Scientist: Which surface of the target does this binder cover? The target is the DNA mismatch endonuclease Vsr from Actinomycetes, possibly one domain of it, and the design is a 63-residue minibinder.

The target sequence is: MSARMSRQHRRDTSPELALRRALHRRGLRYRVDATLPGIPRRRADVLFPRARLVVFVDGCFWHACPLHATQPAANGEWWRAKLEANVARDRDTDARLTASGWRVLRFWEHADMEAAAGAVETAWLAGRE

The starting binder is: RRRRGTRRGRRRRRRRRREALVIFPQAMYQLVYTAIQQGKSEAKIRRIIRLVVRRFLRFVASL

A model of the two together, with the target as the first chain:
């Protein structure tokens, strides 16, 4: 553990938890870790069934975040192929959900989760009209 | 109420604000684009855009 963090009560607070807490404060009701509609074996980080809205929080390393993604010097081709496959899977998931009448929002794990929650709330409101 | 604080604290707050001003509009663009892809009527898309603008302005005012 870094000495810099000894004064704070360090806990593993996932980016997903930060988003969920912000959504909860806004009074939004959601499901977590739910199976995606029409896509068995894939799961939503946050799901709003009535609003037909799916939200993902993408890890920077595995989803090729432009700010934080790094390609290890060793096995560079393997890592590039892995990251490209993850991006392709994300695009496939989004396209299938959109074609089925769902809306998808993706946020990086480093995102300001209050801003993300505001965006989710706006999408939720738009889906309820 | 604003801290003159450490250089790190000031840079962190600027970064959060900058990120927030990117994240919200990007998500809202995606929302409108999806509505177009799904064939929503022009009237529905206009209502979504008005909601997005109103919500964005409220969000900006809260920063």
């Amino acid at each position: 553990m870094s000495a810099r963090m000894s004064r704070q009560h360090r806990r593993d607070t996932s980016p997903e938890l930060a988003l969920r807490r912000a959504l909860h404060r806004r009074g939004l009701r959601y499901r977590v870790d739910a199976t995606l509609p029409g896509i068995p074996r894939r799961r939503a980080d946050v799901l709003f069934p009535r609003a037909r809205l799916v939200v993902f929080v993408d890890g920077c390393f595995w989803h090729a975040c432009p700010l934080h993604a790094t390609q290890p010097a060793a096995n560079g081709e393997w890592w590039r192929a892995k990251l490209e496959a993850n991006v392709a899977r994300d695009r496939d998931t989004d396209a299938r959900l959109t074609a089925s009448g769902w809306r998808v929002l993706r946020f990086w794990e480093h995102a300001d989760m209050e801003a993300a929650a505001g965006a989710v709330e706006t999408a939720w409101l738009a889906g309820r009209e | 109420r604003r801290r003159r604080g450490t250089r790190r604290g000031r840079r962190r707050r600027r970064r959060r604000r900058r990120e927030a001003l990117v994240i919200f509009p990007q998500a809202m663009y995606q929302l409108v684009y999806t509505a177009i892809q799904q064939g929503k009527s022009e009237a529905k898309i206009r209502r979504i855009i008005r909601l997005v603008v109103r919500r964005f302005l409220r969000f900006v005012a809260s920063l």

Colleague: Two binder helices cover the target's C-terminal helix, the strand beside it and nearby loops. Both the structures and the binding outcomes here are computed, with nothing measured.

Scientist: Do the binder substitutions L31V and K44I improve the fit?

Colleague: No, predicted binding is far worse. L31, in the first helix, rests against target R103 and A123, while K44, in the second, hydrogen-bonds to the backbone of target E129. Valine has less reach and an isoleucine side chain cannot make that bond, so either could explain why the variant has no reliable placement.

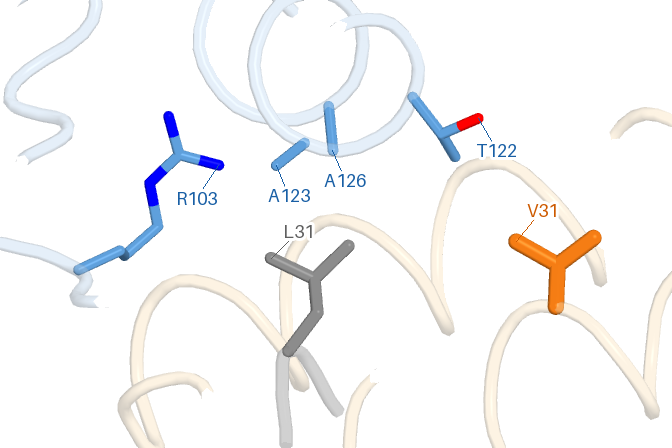
L31V laid onto the reference pose near target R103 and A123, with the old side chain gray, the new one orange and target residues blue. In every panel, a dashed line is a polar contact in that particular model; a bond that most other predictions lack is treated as absent in the text.

Scientist: Would a variant with A20R and Q38Y bind weaker or stronger?

Colleague: Much weaker, the prediction says, with no settled pose. In the first helix, A20 grazes target D112 and A115, and Q38 hydrogen-bonds to the target backbone at T98 and W102. Arginine may crowd the first site, or tyrosine may disrupt the second.

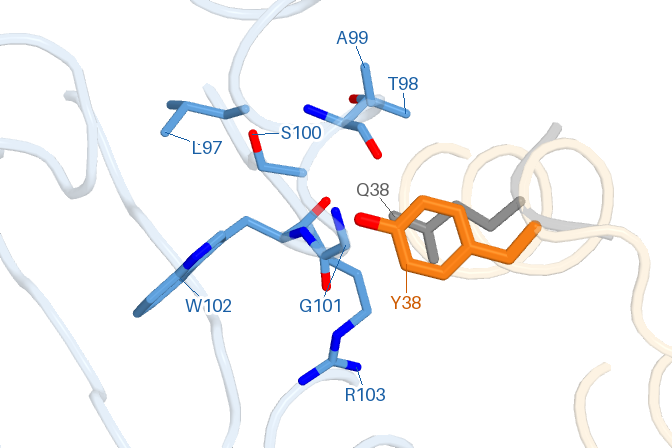
Q38Y laid onto the reference pose beside target T98, G101 and W102.

Scientist: Judge R8N with K44H: does binding drop?

Colleague: No, it is predicted to hold steady, and the starting design remains the reference. Binder position 8 has no lasting target contact either way. H44 gives up the bond to target E129, which suggests that bond is dispensable here.

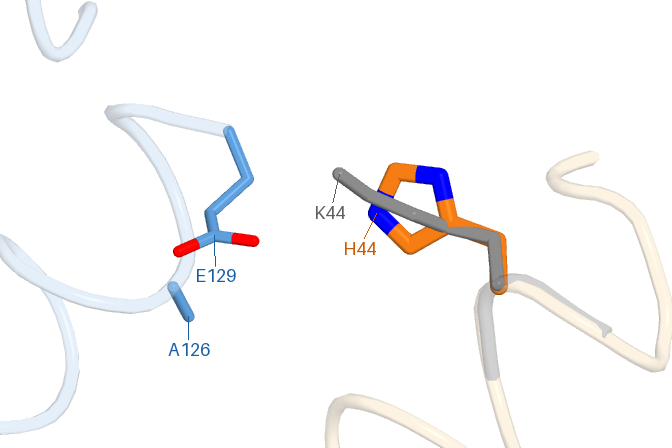
K44H with target A126 and E129.

Scientist: Does V52N improve complementarity?

Colleague: No, modelled binding worsens sharply, and the binder's position becomes uncertain. V52, in the second helix, only brushes target T122, so its contacts explain little. Perhaps polar asparagine disturbs the binder's own packing.

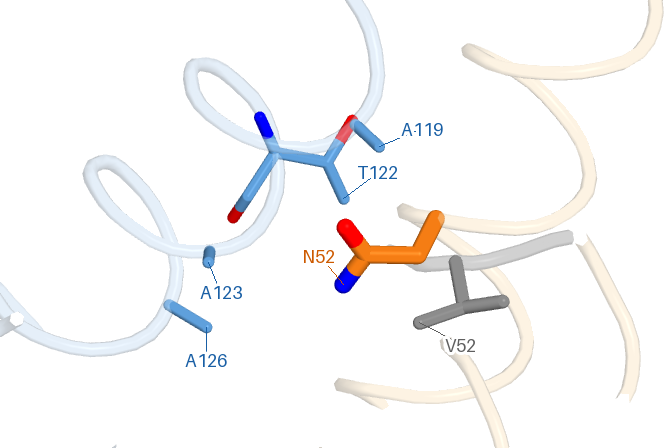
V52N laid onto the reference pose near target A119, T122 and A123.

Scientist: Would I23V bind weaker than the reference, or stronger?

Colleague: Stronger, by prediction, and it becomes the reference. This first-helix position keeps target F107, A111 and A115, and trades D112 for A116. One carbon smaller, valine may sit more comfortably among the aromatic ring and alanines. Binder K44 also gains a hydrogen bond to the backbone of target A126.

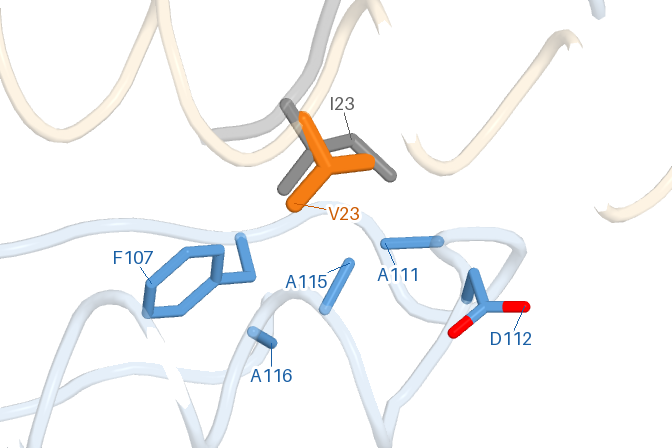
I23V among target F107, A111, D112, A115 and A116.

Scientist: Does binding drop with R55I?

Colleague: Yes, steeply in the model, which finds no convincing pose. From the second helix, R55 forms a salt bridge with target E121, hydrogen-bonds to T122 and lies against L125. Isoleucine removes a positive charge near target R26, but losing both polar interactions probably costs more.

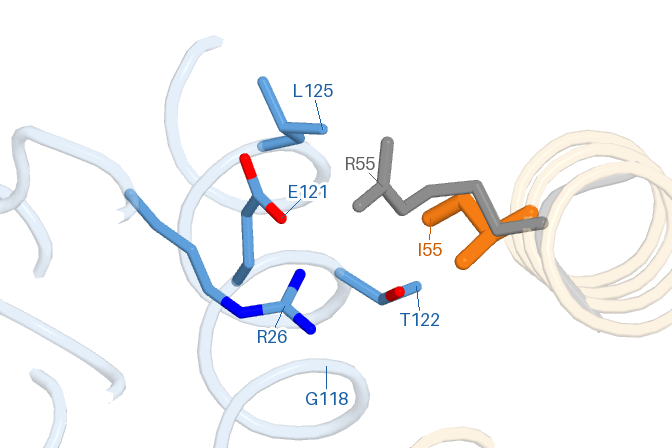
R55I laid onto the reference pose near target R26, E121, T122 and L125.

Scientist: Do R16H, E19Y, F24L and A27F together improve the interface?

Colleague: No, computed binding is far worse, with no dependable pose. All four are in the first helix, where R16 and E19 skim target D112, F24 covers target G118 and A119, and A27 meets target F107. A ring at 27 might collide, or leucine at 24 might cover too little, but no single cause is isolated.

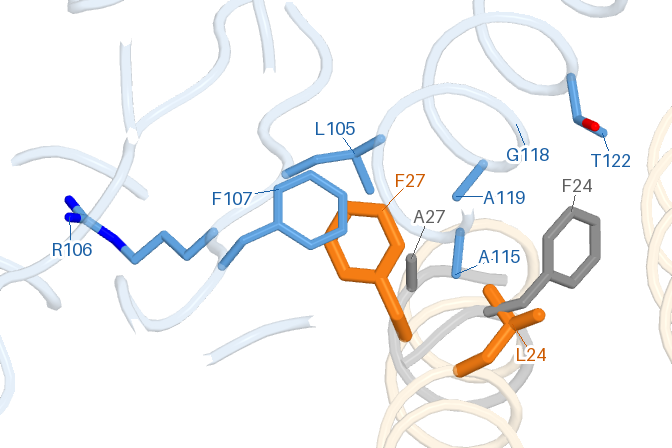
A27F and F24L laid onto the reference pose near target F107, G118 and A119.

Scientist: Would T34Q be weaker or stronger?

Colleague: Probably neither; the predictions are roughly equal, so it is not kept. The longer first-helix side chain retains target R103 and reaches V104, hydrogen-bonding to its backbone. An extra bond need not pay, since polar groups must give up water to form it.

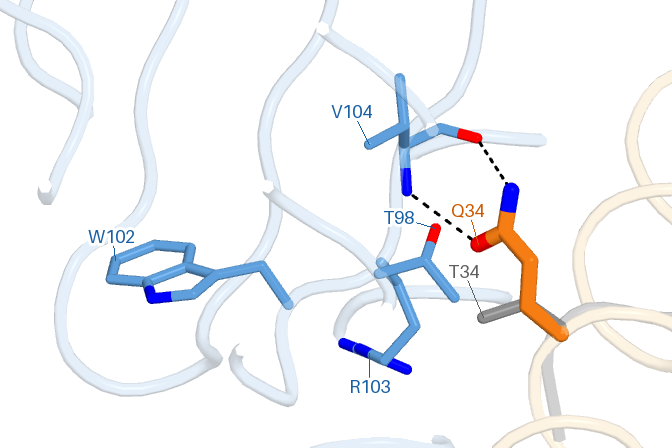
T34Q beside target R103 and V104.

Scientist: Judge M28L: does binding drop?

Colleague: Yes, predicted binding falls a long way, and the pose is unreliable. M28, in the first helix, touches target A119 and T122. Leucine is also hydrophobic, so its branched shape may fit poorly where flexible methionine is accommodated.

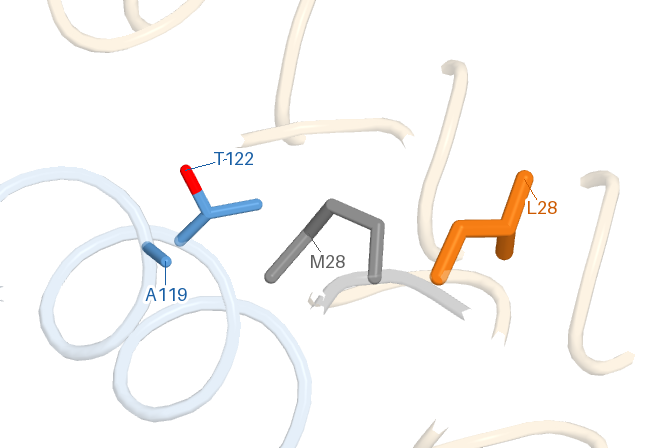
M28L with target A119 and T122.

Scientist: Does combining E19S, A20S, V23L and R55E improve the fit?

Colleague: No, binding is expected to be much worse, and no clear placement emerges. Binder E19 and A20 lie by target D112, and V23 sits against target F107, where leucine may be too bulky. R55E turns the partner of target E121 into a like charge, a plausible culprit given R55I, though the others may contribute.

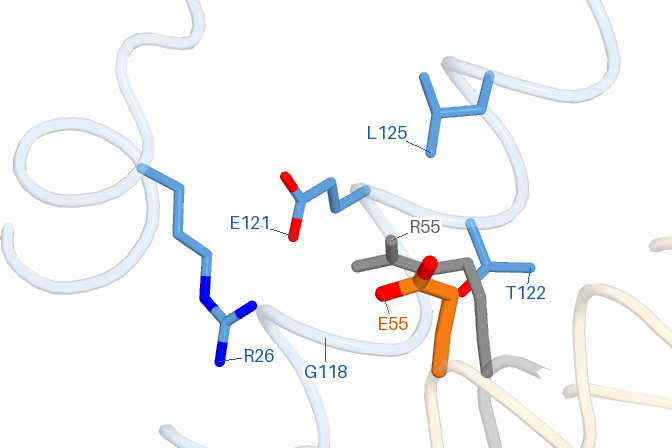
R55E laid onto the reference pose near target R26, E121 and T122.

Scientist: Would T34Q with F59H bind weaker or stronger?

Colleague: Stronger, the model indicates, and both enter the reference. Q34 again bonds to the backbone of target V104 and now also touches T98. In the second helix, H59 keeps phenylalanine's contact with target A115 and adds E114, whose acidic side chain may suit a polar ring. Since T34Q alone is neutral, F59H appears to make the difference, possibly in concert with it. Packing also shifts elsewhere: for example, binder L31 gains target L105, while binder A27 leaves target F107.

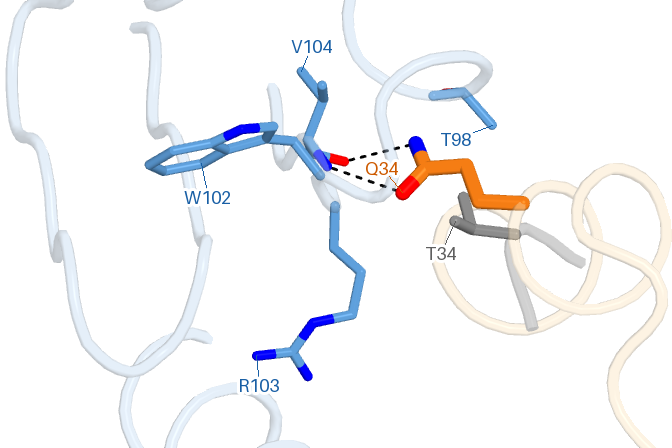
T34Q with target T98, R103 and V104.

Scientist: Does M28R make binding drop?

Colleague: Yes, the computed loss is large, with no trustworthy pose. M28 has no persistent target contact in this reference, so a lost contact is no explanation. As with leucine, the replacement may upset local packing, here by bringing a charge into nonpolar surroundings.

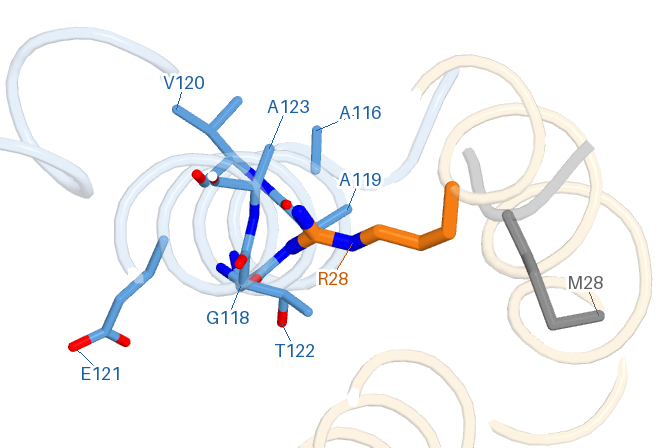
M28R laid onto the reference pose near target A119, T122 and A123.

Scientist: Does L31V alone improve complementarity?

Colleague: No, predicted binding worsens greatly, and the binder finds no definite seat. L31 now bridges the target's strand, at R103 and L105, and its helix, at A123. Valine is probably too short to span them.

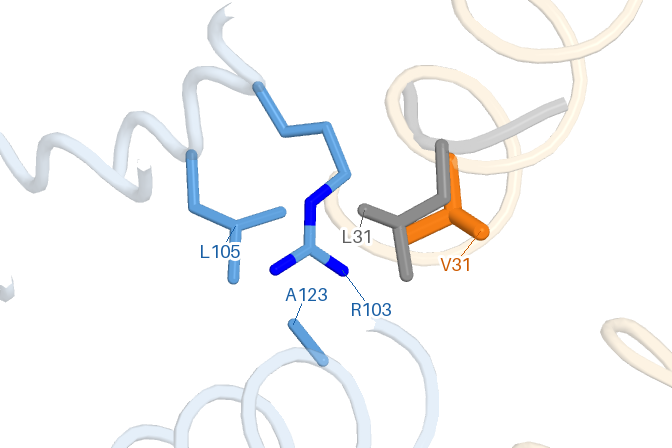
L31V laid onto the reference pose with target R103, L105 and A123.

Scientist: Would V23I with Q38S be weaker or stronger?

Colleague: Far weaker in the prediction, with the pose in doubt. V23I restores bulk beside target F107 and A115, and serine is probably too short for Q38's bonds to the target backbone at T98 and W102. The starting design docks with I23, so suspicion leans toward Q38S, without proof.

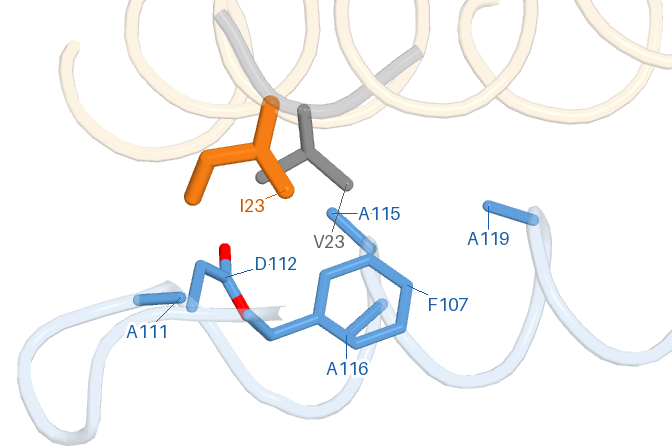
V23I among target F107, A115 and A116.

Scientist: Judge H59N: does binding drop?

Colleague: Yes, modelled binding drops heavily. Histidine leans on target E114 and A115, whereas asparagine holds no steady contact, perhaps for lack of the ring's surface. The salt bridge from binder R16 to target D112 also goes, and new packing elsewhere apparently fails to compensate.

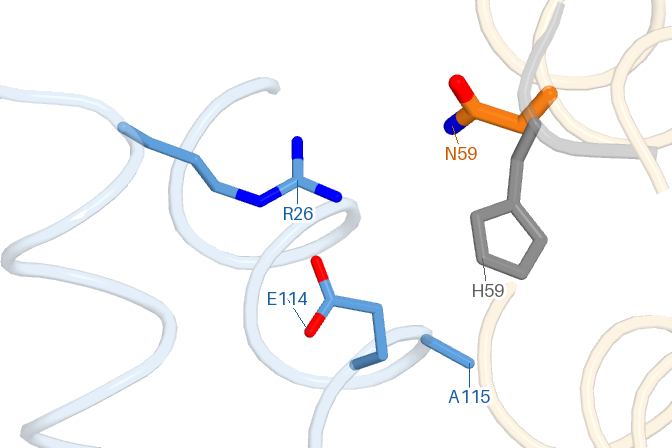
H59N near target R26, E114 and A115.

Scientist: Do R16K, F24Y, K40R and L57R improve the interface?

Colleague: Yes, predicted binding improves, and this variant becomes the reference. K16 preserves the salt bridge to target D112, and Y24 covers target A115, G118 and A119 just as phenylalanine does. Binder positions 40, in the loop, and 57, in the second helix, have no stable target contact before or after. The contacts don't explain the gain, and no one substitution can be credited.

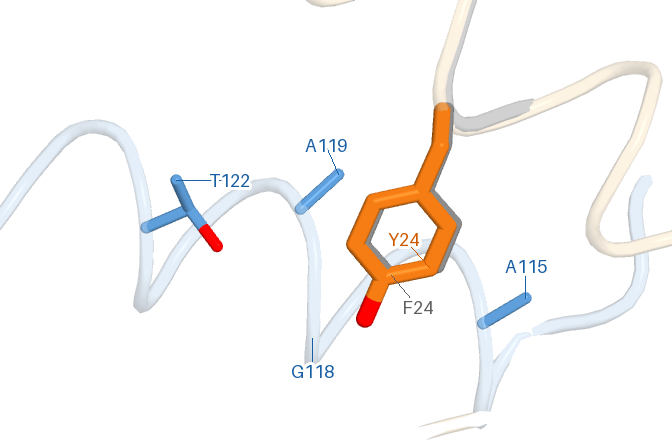
F24Y with target A115, G118 and A119.

Scientist: Would K16R, Q34N, K44Y and H59F together bind weaker or stronger?

Colleague: Much weaker, as computed, and in a different pose. Binder positions 16 and 44 lose their salt bridges to target D112 and E129, and position 59 loses target E114 and A115. N34 touches target L105 and bonds to the backbone of R106 instead of V104. With so much moving, the blame cannot be divided.

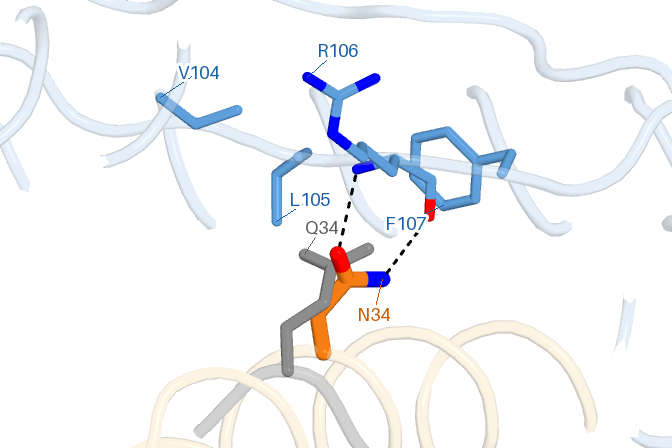
Q34N, with the old binder laid onto the new pose, beside target V104, L105 and R106.

Scientist: Which design is best overall?

Colleague: The one carrying R16K, I23V, F24Y, T34Q, K40R, L57R and F59H. It is predicted to bind far better than the start, with a confidently modelled interface.

Its sequence is: RRRRGTRRGRRRRRRKRREALVVYPQAMYQLVYQAIQQGRSEAKIRRIIRLVVRRFRRHVASL

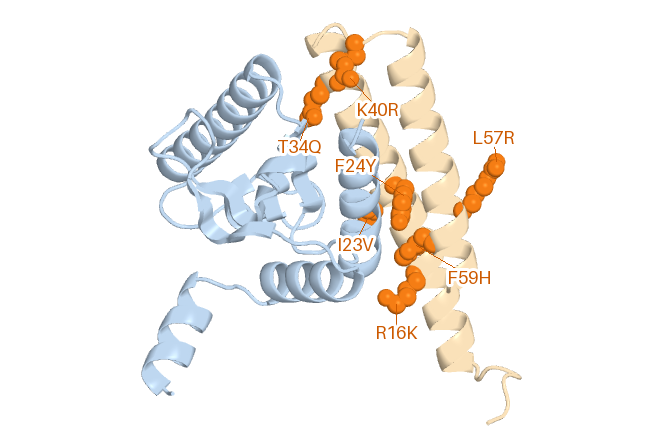
The whole final complex, with the target pale blue, the binder pale orange and side chains that differ from the start as orange spheres.

Scientist: So what does this target want from a binder?

Colleague: The predictions favor closely sized side chains at the centre: V23 against target F107 and A115, an aromatic ring at 24 over target G118 and A119, and L31 between the target's strand and helix. Binder L51 and V52 add nonpolar packing around target T122. Along the strand and nearby, they favor glutamines that reach the target backbone: Q26 and Q30 to R106, Q34 to V104, and Q38 to T98 and W102. Several of these roles rest on modelled contacts alone.

Around the rim, they favor positive partners for the target's acids: K16 for D112, R55 for E121, and K44 and R47 for E129, with binder H59 beside target E114. On the evidence of single substitutions in the binder, they disfavor valine at 31, asparagine at 52 or 59, isoleucine at 55, and leucine or arginine at 28. Replacing Q38 also looks risky, although that warning comes only from combined variants.